# A nanobody against a Peribacillus DUF1878 family protein

The target is a DUF1878 family protein from Peribacillus.

Target sequence: MKDSNLEKLYEKVETLQFHQQLMLMMLGDVKDQLYVLIIKKNLSKQEAEELLELCENVSKEYKKQKAEGFLNFNPLLQELNNKMNSKITIKELVEACRKQGVYTEVMNEFHSKFV

Starting nanobody, numbered sequentially along the chain and not by an antibody scheme: QVQLQESGGGLVQAGGSLRLSCAASGGTSSLWEMAWFRQAPGKAREFAAGIRVRSGNTDYEDSVKGRFTISRDNAKNTMYLQMNSLKPEDTAVYYCAAGELPLARIPRDPSQYDYWGKGTQVTVSS

Predicted complex (target, then binder):
Amino acid sequence: MKDSNLEKLYEKVETLQFHQQLMLMMLGDVKDQLYVLIIKKNLSKQEAEELLELCENVSKEYKKQKAEGFLNFNPLLQELNNKMNSKITIKELVEACRKQGVYTEVMNEFHSKFV
Amino acid sequence: QVQLQESGGGLVQAGGSLRLSCAASGGTSSLWEMAWFRQAPGKAREFAAGIRVRSGNTDYEDSVKGRFTISRDNAKNTMYLQMNSLKPEDTAVYYCAAGELPLARIPRDPSQYDYWGKGTQVTVSS
Repeated sequence: MKDSNLEKLYEKVETLQFHQQLMLMMLGDVKDQLYVLIIKKNLSKQEAEELLELCENVSKEYKKQKAEGFLNFNPLLQELNNKMNSKITIKELVEACRKQGVYTEVMNEFHSKFV
Repeated sequence: QVQLQESGGGLVQAGGSLRLSCAASGGTSSLWEMAWFRQAPGKAREFAAGIRVRSGNTDYEDSVKGRFTISRDNAKNTMYLQMNSLKPEDTAVYYCAAGELPLARIPRDPSQYDYWGKGTQVTVSS
């Protein structure tokens, strides 16, 4: 066998990915769809932290703008889209957050734009 | 390895105030959430208040809302719990907890936290 350290690492990664898929199957139909999205899109811990921080910041800004009387949130939606991790679409994020029950005020507002 | 040390517990009369501190050391840059739990004699350890390390967002158990304030000093890596209008039912051992998992909600289940302090006693006399 040629240098097996890299080969062993690849095999370990493939095994972990297989175990992850099995674990997702064992969970079945779960409400934690934002976490499921993070897993299925293979976001790293850092990417997940950045995504959640972005969601928190957008949620805070939405509440501020709504309290100030704003009626048009398309600019905020565009800011989210521009800053969001390219592995995830806006529609996927909005649906996952709504199903999990997190950031629901802003995501319900954004969901109305998809209909 | 993150290490947590509570301080500021003690005896106080009902209606009084205390401020708890939780000093964090070690690999604290990995922390996502911190929280205070409390455990009264013969009861389960229960969530009291939590804070997002990055955003500063907070969450409170209903029985402490308006009386307790959680905060964090990022420069000192220290979390605080300001407890006002204390009641005898607030008597408990208070535990500092910290977690590294980036969750969308501040977790209220003790099993979701990775690091724990040894606790500090708060006693509220009538």

All structures and binding changes described here are computed, and none has been checked by measurement.

## CDR3 positions 105 and 107, with CDR2 position 57

The first variant carries P107L in the binder's CDR3. Its predicted effect on binding, judged against the starting design, is a reduction. Neither sequence can be placed reliably on the target, so contacts cannot explain the loss. The starting design remains the incumbent, the best design so far and the one on which the next variant is built.

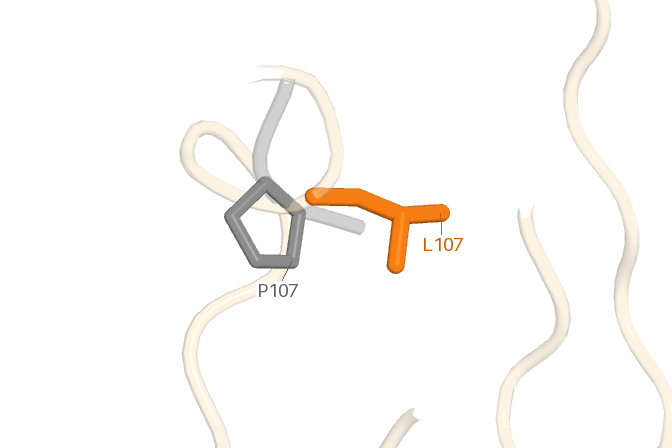
P107L is shown with the old binder laid onto the new pose, the old side chain gray and the new one orange; target residues, blue in close-ups, are too distant to be drawn here. In every panel, a dashed line is a polar contact in that particular model; a bond that most other predictions lack is treated as absent in the text.

The next variant is N57T+R105Y, in CDR2 and CDR3. Here the pair lowers predicted binding. It replaces an amide with a small hydroxyl side chain and a positive charge with an aromatic ring, but the binding geometry stays uncertain and neither swap can be singled out. Both are dropped.

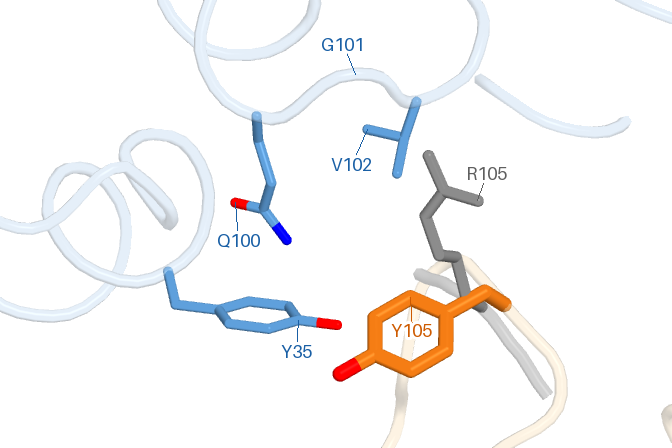
The binder's R105Y is shown with target Y35, Q100, G101 and V102.

Relative to the incumbent, R105G alone makes the modelled interaction stronger. The nanobody now takes a well-defined position, with the backbone of its G105 hydrogen bonding to target Y103. Glycine has no side chain and can adopt backbone angles that other residues resist, so a likely explanation is that it lets CDR3 lie close against this target loop. That would also fit the lack of a settled position with either arginine or tyrosine here. R105G is carried forward.

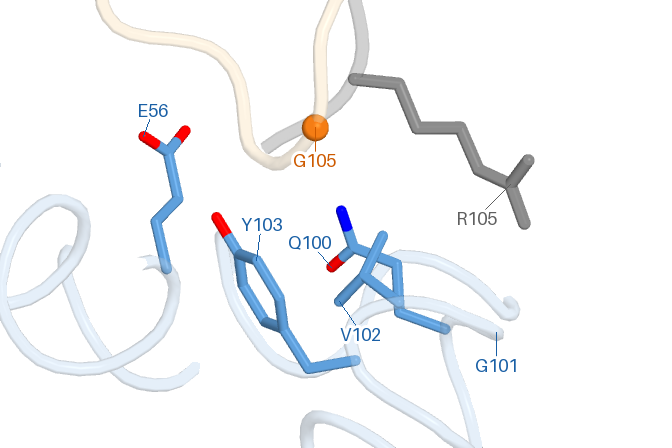
The binder's R105G is shown with target E56, Q100, G101, V102 and Y103.

## Around target Y35 and the helix from K45 to K60

Following S30G+R52Q+A104Y, predicted binding is sharply reduced. In the incumbent, binder S30 only grazes target K45, while binder R52 rests against target E56 and forms a salt bridge with it. Binder A104 nestles among target Y35, V102 and Y103, with a backbone hydrogen bond to Y35. The variant cannot be placed with confidence. A tyrosine may be too large for a space that suits a methyl group, and glutamine cannot form the salt bridge, but these effects are not separated. None of the swaps is kept.

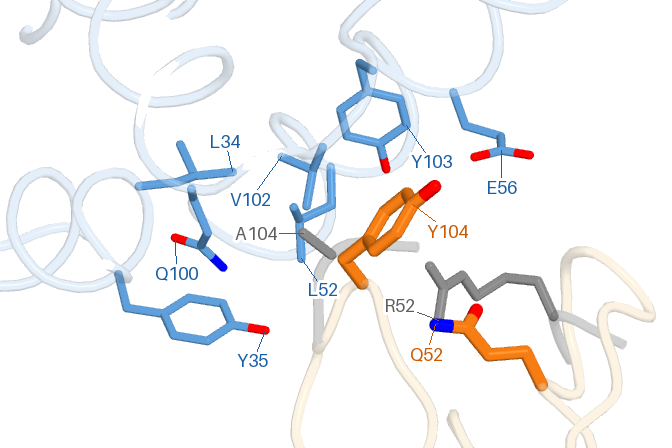
The binder's A104Y and R52Q are shown with target L34, Y35, L52, E56, Q100, V102 and Y103.

The computed effect of W32R+S55K on binding, judged against the incumbent, is a large reduction. Before the swaps, binder W32 in CDR1 lies against target E49 and L52, and binder S55 in CDR2 brushes target E56. Afterwards no reliable complex emerges. Adding positive charge opposite a glutamate-rich helix is evidently not enough, perhaps because arginine cannot replace the broad, flat surface of tryptophan. The incumbent stands.

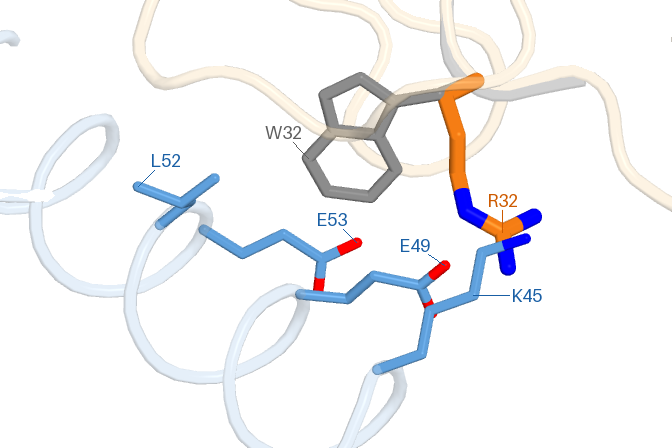
W32R is shown with the variant laid onto the earlier design's pose, beside target K45, E49, L52 and E53.

With R52I+L103R, predicted binding holds about steady. Binder I52 still leans on target E56, though without the salt bridge. Binder L103 had packed against target Y35, whereas R103 only skims target Y35 and L52, and the neighbouring binder A104 loses its own packing against Y35. These thinner contacts do not explain the even result. It does suggest that the salt bridge from position 52 is dispensable in this setting, although one swap could be offsetting the other. The variant is not adopted.

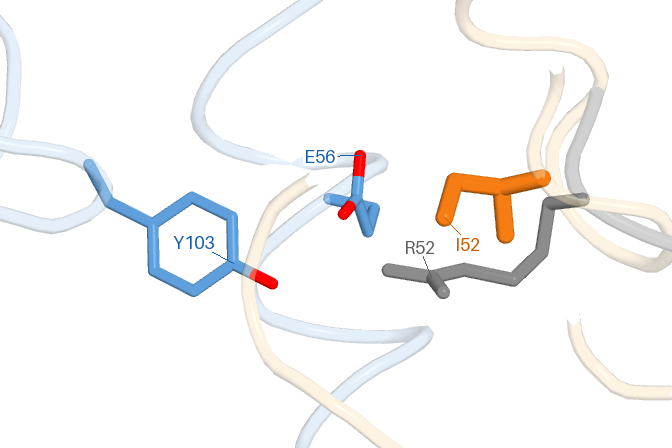
The binder's R52I is shown with target E56 and Y103.

Relative to the incumbent, W32G+N57S makes the predicted interaction weaker. Glycine at binder position 32 gives up the packing against target E49 and L52 and holds no lasting contact. Binder N57 had hydrogen bonded to target K60, but the shorter serine makes only glancing contact with target E56 and K60.

New contacts appear elsewhere: the backbone of binder S30 hydrogen bonds to target K45, binder R54 forms a salt bridge with target E50, and binder S55 settles against target E53. They apparently do not repay the losses, and both swaps are set aside.

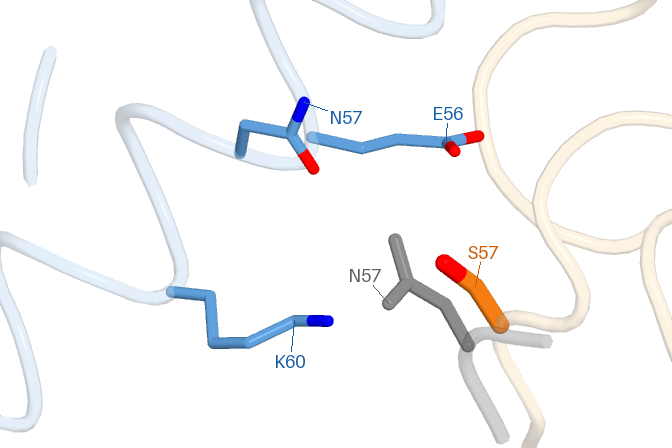
The binder's N57S is shown with the target's E56, N57 and K60.

## CDR2 arginines and the middle of CDR3

Following R52A+P102Y+G105F, modelled binding falls steeply. In the incumbent, binder R52 pairs with target E56, binder P102 sits against target K45 and E49, and binder G105 makes its backbone hydrogen bond to target Y103. The variant has no dependable placement. A bulky ring at position 105 plausibly undoes what glycine allowed, though the other swaps may contribute. The incumbent is unchanged.

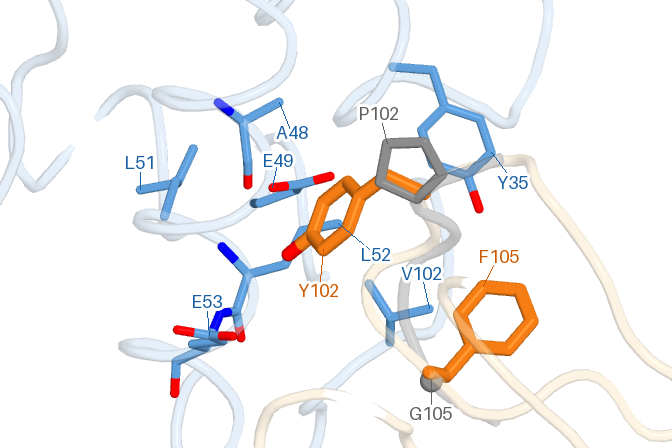
P102Y and G105F are shown with the variant laid onto the earlier design's pose, among target Y35, A48, E49, L51, L52, E53 and V102.

The expected effect of R54Y+G105V on binding is a large reduction from the incumbent. Tyrosine removes the charge with which binder R54 formed a salt bridge to target E49. Valine, branched close to the backbone, restricts the loop where binder G105 bonded to target Y103. Either change could matter, and the modelled complex is too uncertain to tell them apart. Neither is retained.

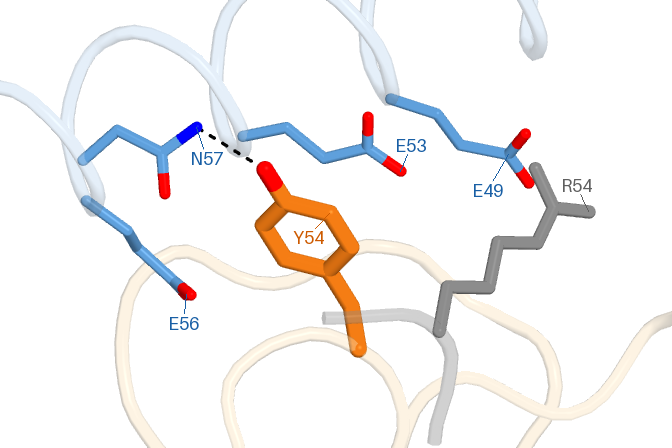
The binder's R54Y is shown with target E49, E53, E56 and N57.

Next comes E100D+A104N, both in CDR3. Here the swaps lower predicted binding by a wide margin, and the binder loses its defined position. Binder E100 had only a marginal contact with target K45, and aspartate preserves its charge. Suspicion therefore leans toward A104N, which puts a larger, polar group where alanine fitted among target Y35, V102 and Y103. This agrees with the variant containing A104Y, though neither tests the position alone. The pair is discarded.

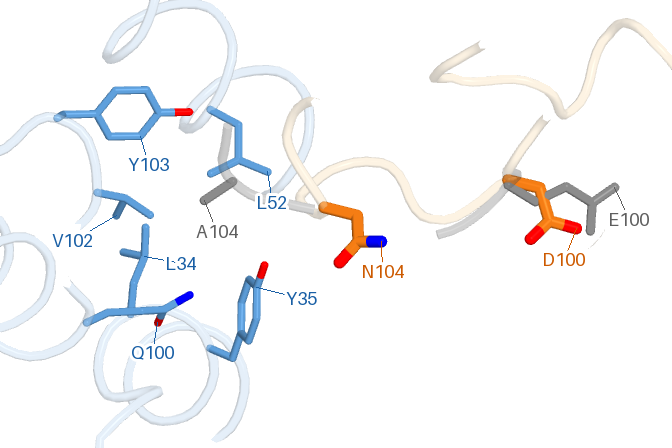
A104N and E100D are shown with the variant laid onto the earlier design's pose, with target L34, Y35, L52, Q100, V102 and Y103.

Relative to the incumbent, R54K+L103R makes the computed interaction weaker. Lysine keeps the positive charge at binder position 54, yet the salt bridge to target E49 gives way to a faint contact with target E53. Binder R103 again trades leucine's packing against target Y35 for a light touch on target Y35 and L52. Since L103R was also in a neutral variant, R54K may be the costlier swap, with lysine lacking arginine's reach and forked hydrogen-bonding tip. That remains an inference, and both swaps are left behind.

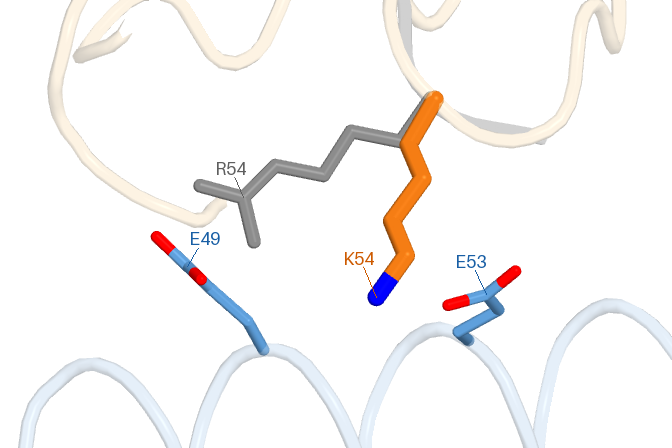
The binder's R54K is shown with target E49 and E53.

Following R52K+R54G, predicted binding is greatly reduced. The incumbent's R52 and R54 form salt bridges with target E56 and E49 respectively, and with both replaced there is no trustworthy arrangement of the two proteins. Position 52 accepted isoleucine in an earlier pairing, so the damage may come from losing R54, from a more flexible CDR2, or from changing both arginines at once. The incumbent still carries only R105G.

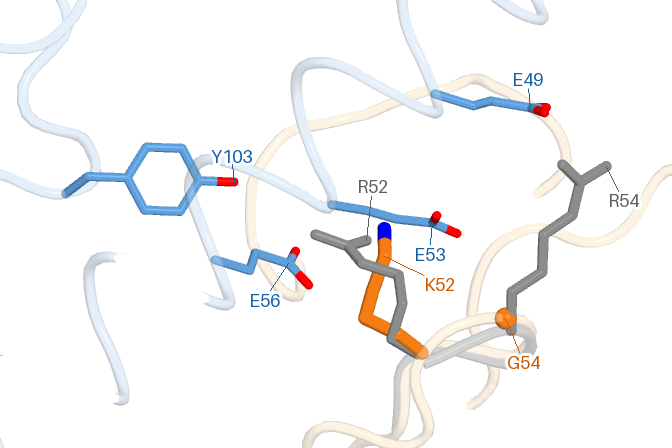
R54G and R52K are shown with the variant laid onto the earlier design's pose, with target E49, E53, E56 and Y103.

## Along the target helix and at the binder's periphery

The predicted effect of N57F+P102M on binding, judged against the incumbent, is an improvement. At binder position 57, a hydrogen bond to target K60 is exchanged for a ring that lies against target E56, S59, K60 and Y103. At binder position 102, proline's contacts with target K45 and E49 become methionine's contacts with target E49, L52 and E53. Binder S55 also gains a backbone hydrogen bond to target K60, while binder R54 loses its salt bridge to target E49.

Glutamate and lysine have hydrocarbon stems beneath their charged tips, so even a highly charged helix offers nonpolar surface. Covering more of it may explain the gain, though the credit cannot be divided between the swaps. Both enter the incumbent.

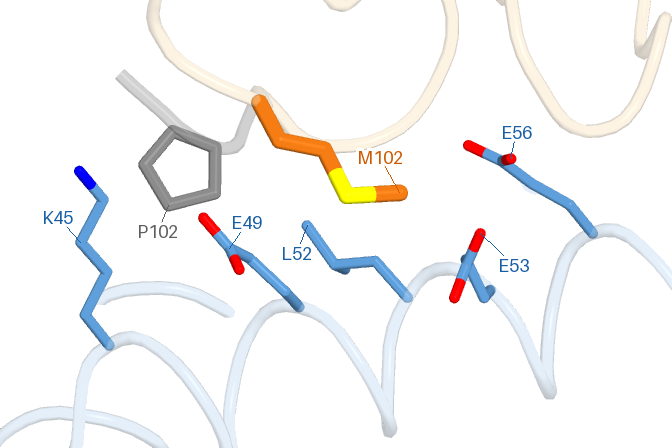
The binder's P102M is shown with target K45, E49, L52, E53 and E56.

The following variant is W32Y+M102L. Here the pair raises predicted binding. Binder W32, which by this stage lies against target E49 and E53, becomes a tyrosine that both packs against E49 and hydrogen bonds to it. Binder L102 keeps methionine's contacts with target E49 and L52 and meets target A48 in place of E53. Elsewhere, binder S55 comes to rest on target E56, and K65 in the binder's framework gains a salt bridge with target E105.

Tyrosine offers a ring together with a hydroxyl suited to a carboxylate, and leucine is a reasonable match for the nonpolar patch of target A48 and L52. Either or both may be responsible, and both are carried forward.

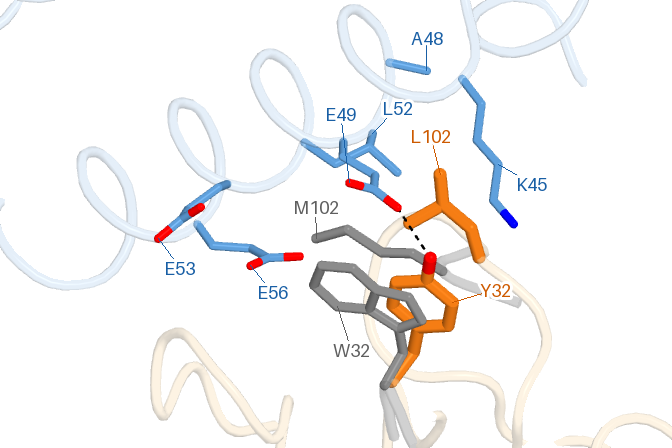
The binder's M102L and W32Y are shown with target K45, A48, E49, L52, E53 and E56.

Relative to that incumbent, L31F+E33Q+Q112R makes the modelled interaction stronger. Binder positions 31 and 33 in CDR1 and 112 in CDR3 make no sustained contact with the target, before or after. The one contact gained is the packing of binder L103 against target Y35, which an earlier incumbent also had. Direct contacts at the swapped positions therefore do not explain the result. The swaps may adjust the shape of the loops, or the more positive net charge may suit the acidic site. All three are kept.

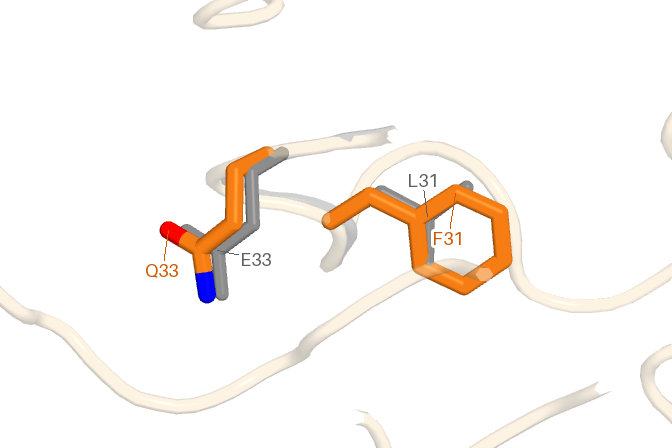
The binder's L31F and E33Q are shown, with no target residue near enough to be drawn.

## Where CDR2 and CDR3 meet target K60 and Y103

Following F57S+G105R, predicted binding is far weaker than the incumbent's. Serine removes the binder ring that covered target E56, S59, K60 and Y103, and arginine restores the starting residue where the backbone of binder G105 bonded to target Y103. Like the starting design, this variant has no settled position on the target. The earlier single swap at 105 makes the reversion a likely cause, while the cost of F57S alone is unknown. Neither swap is adopted.

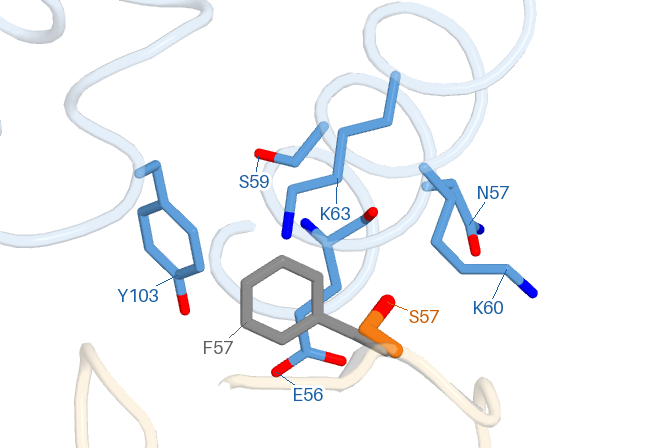
F57S is shown with the variant laid onto the earlier design's pose, beside target E56, N57, S59, K60, K63 and Y103.

The computed effect of F57S+G99P+G105R on binding, judged against the incumbent, is a large reduction. Binder G99 in CDR3 has no stable contact with the target, so proline there would presumably act by stiffening the loop. It does not rescue the changes at positions 57 and 105, and the complex again cannot be modelled reliably. The incumbent stays.

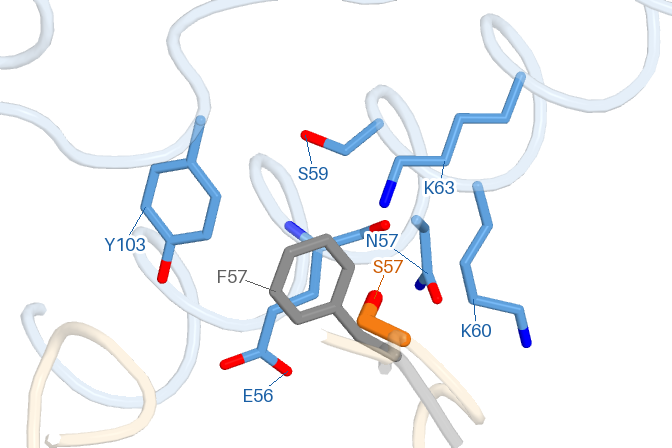
F57S from this triple variant is laid onto the earlier design's pose, with target E56, N57, S59, K60, K63 and Y103.

With S55H+L103Y+G105N, predicted binding drops a long way. In the incumbent, binder S55 fits against target E56, hydrogen bonds to it, and makes a backbone hydrogen bond to target K60. Binder L103 rests on target Y35, and binder G105 bonds to target Y103. Each swap enlarges a residue already in contact, so crowding is a plausible cause, but the variant gives no dependable geometry to confirm it. It is not carried forward.

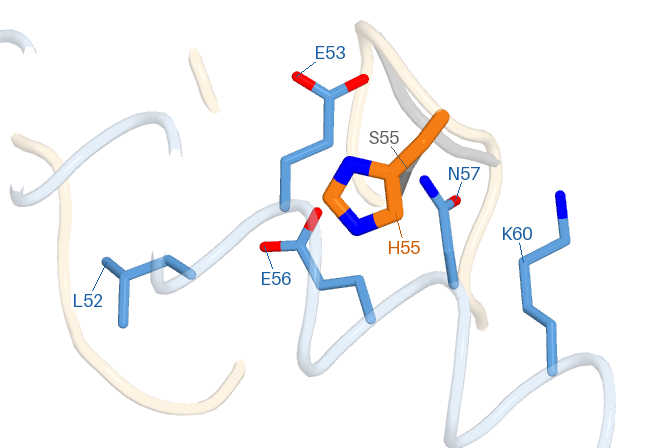
S55H is shown with the variant laid onto the earlier design's pose, with target L52, E53, E56, N57 and K60.

## The whole interface

The best design overall differs from the start by L31F+W32Y+E33Q+N57F+P102L+R105G+Q112R. It is predicted to bind far better than the starting nanobody, and its interface is modelled with confidence.

Final sequence: QVQLQESGGGLVQAGGSLRLSCAASGGTSSFYQMAWFRQAPGKAREFAAGIRVRSGFTDYEDSVKGRFTISRDNAKNTMYLQMNSLKPEDTAVYYCAAGELLLAGIPRDPSRYDYWGKGTQVTVSS

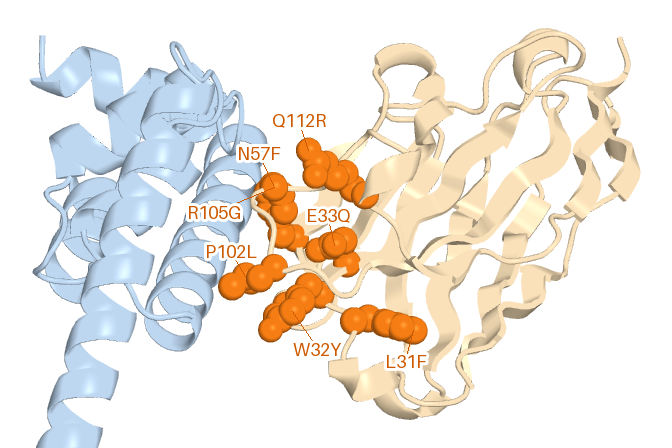
The whole final complex is shown with the target pale blue, the binder pale orange and the side chains that differ from the start as orange spheres.

Near target Y35, V102 and Y103, the predictions favor small CDR3 residues that let the backbone make hydrogen bonds. Glycine at binder position 105, bonded to target Y103, has the clearest support, because it is the only gain traced to a single swap. Beside it they favor A104, which fits against target Y35 and V102 and bonds to Y35 through its backbone, and L103, which also rests on Y35.

Along the target helix, they favor aromatic and nonpolar side chains: binder Y32 on target E49, binder L102 on target A48, E49 and L52, and binder F57 spanning target E56, S59, K60 and the nearby Y103. Polar contacts surround these. The small binder S55 hydrogen bonds to target E56 and K60, and binder R52, R54 and K65 form salt bridges with target E56, E53 and E105 respectively. Arginine looks worth keeping at 54, where every replacement came in a variant with weaker predicted binding, while 52 appears more negotiable.

The predictions argue against any side chain at binder position 105, larger residues at 104 or 55, and loss of the ring at 32 or 57. Apart from glycine at 105, these preferences rest on combined swaps and are provisional for any one position. Although the site is acidic, the predictions give no reason to trade a well-packed side chain for extra positive charge.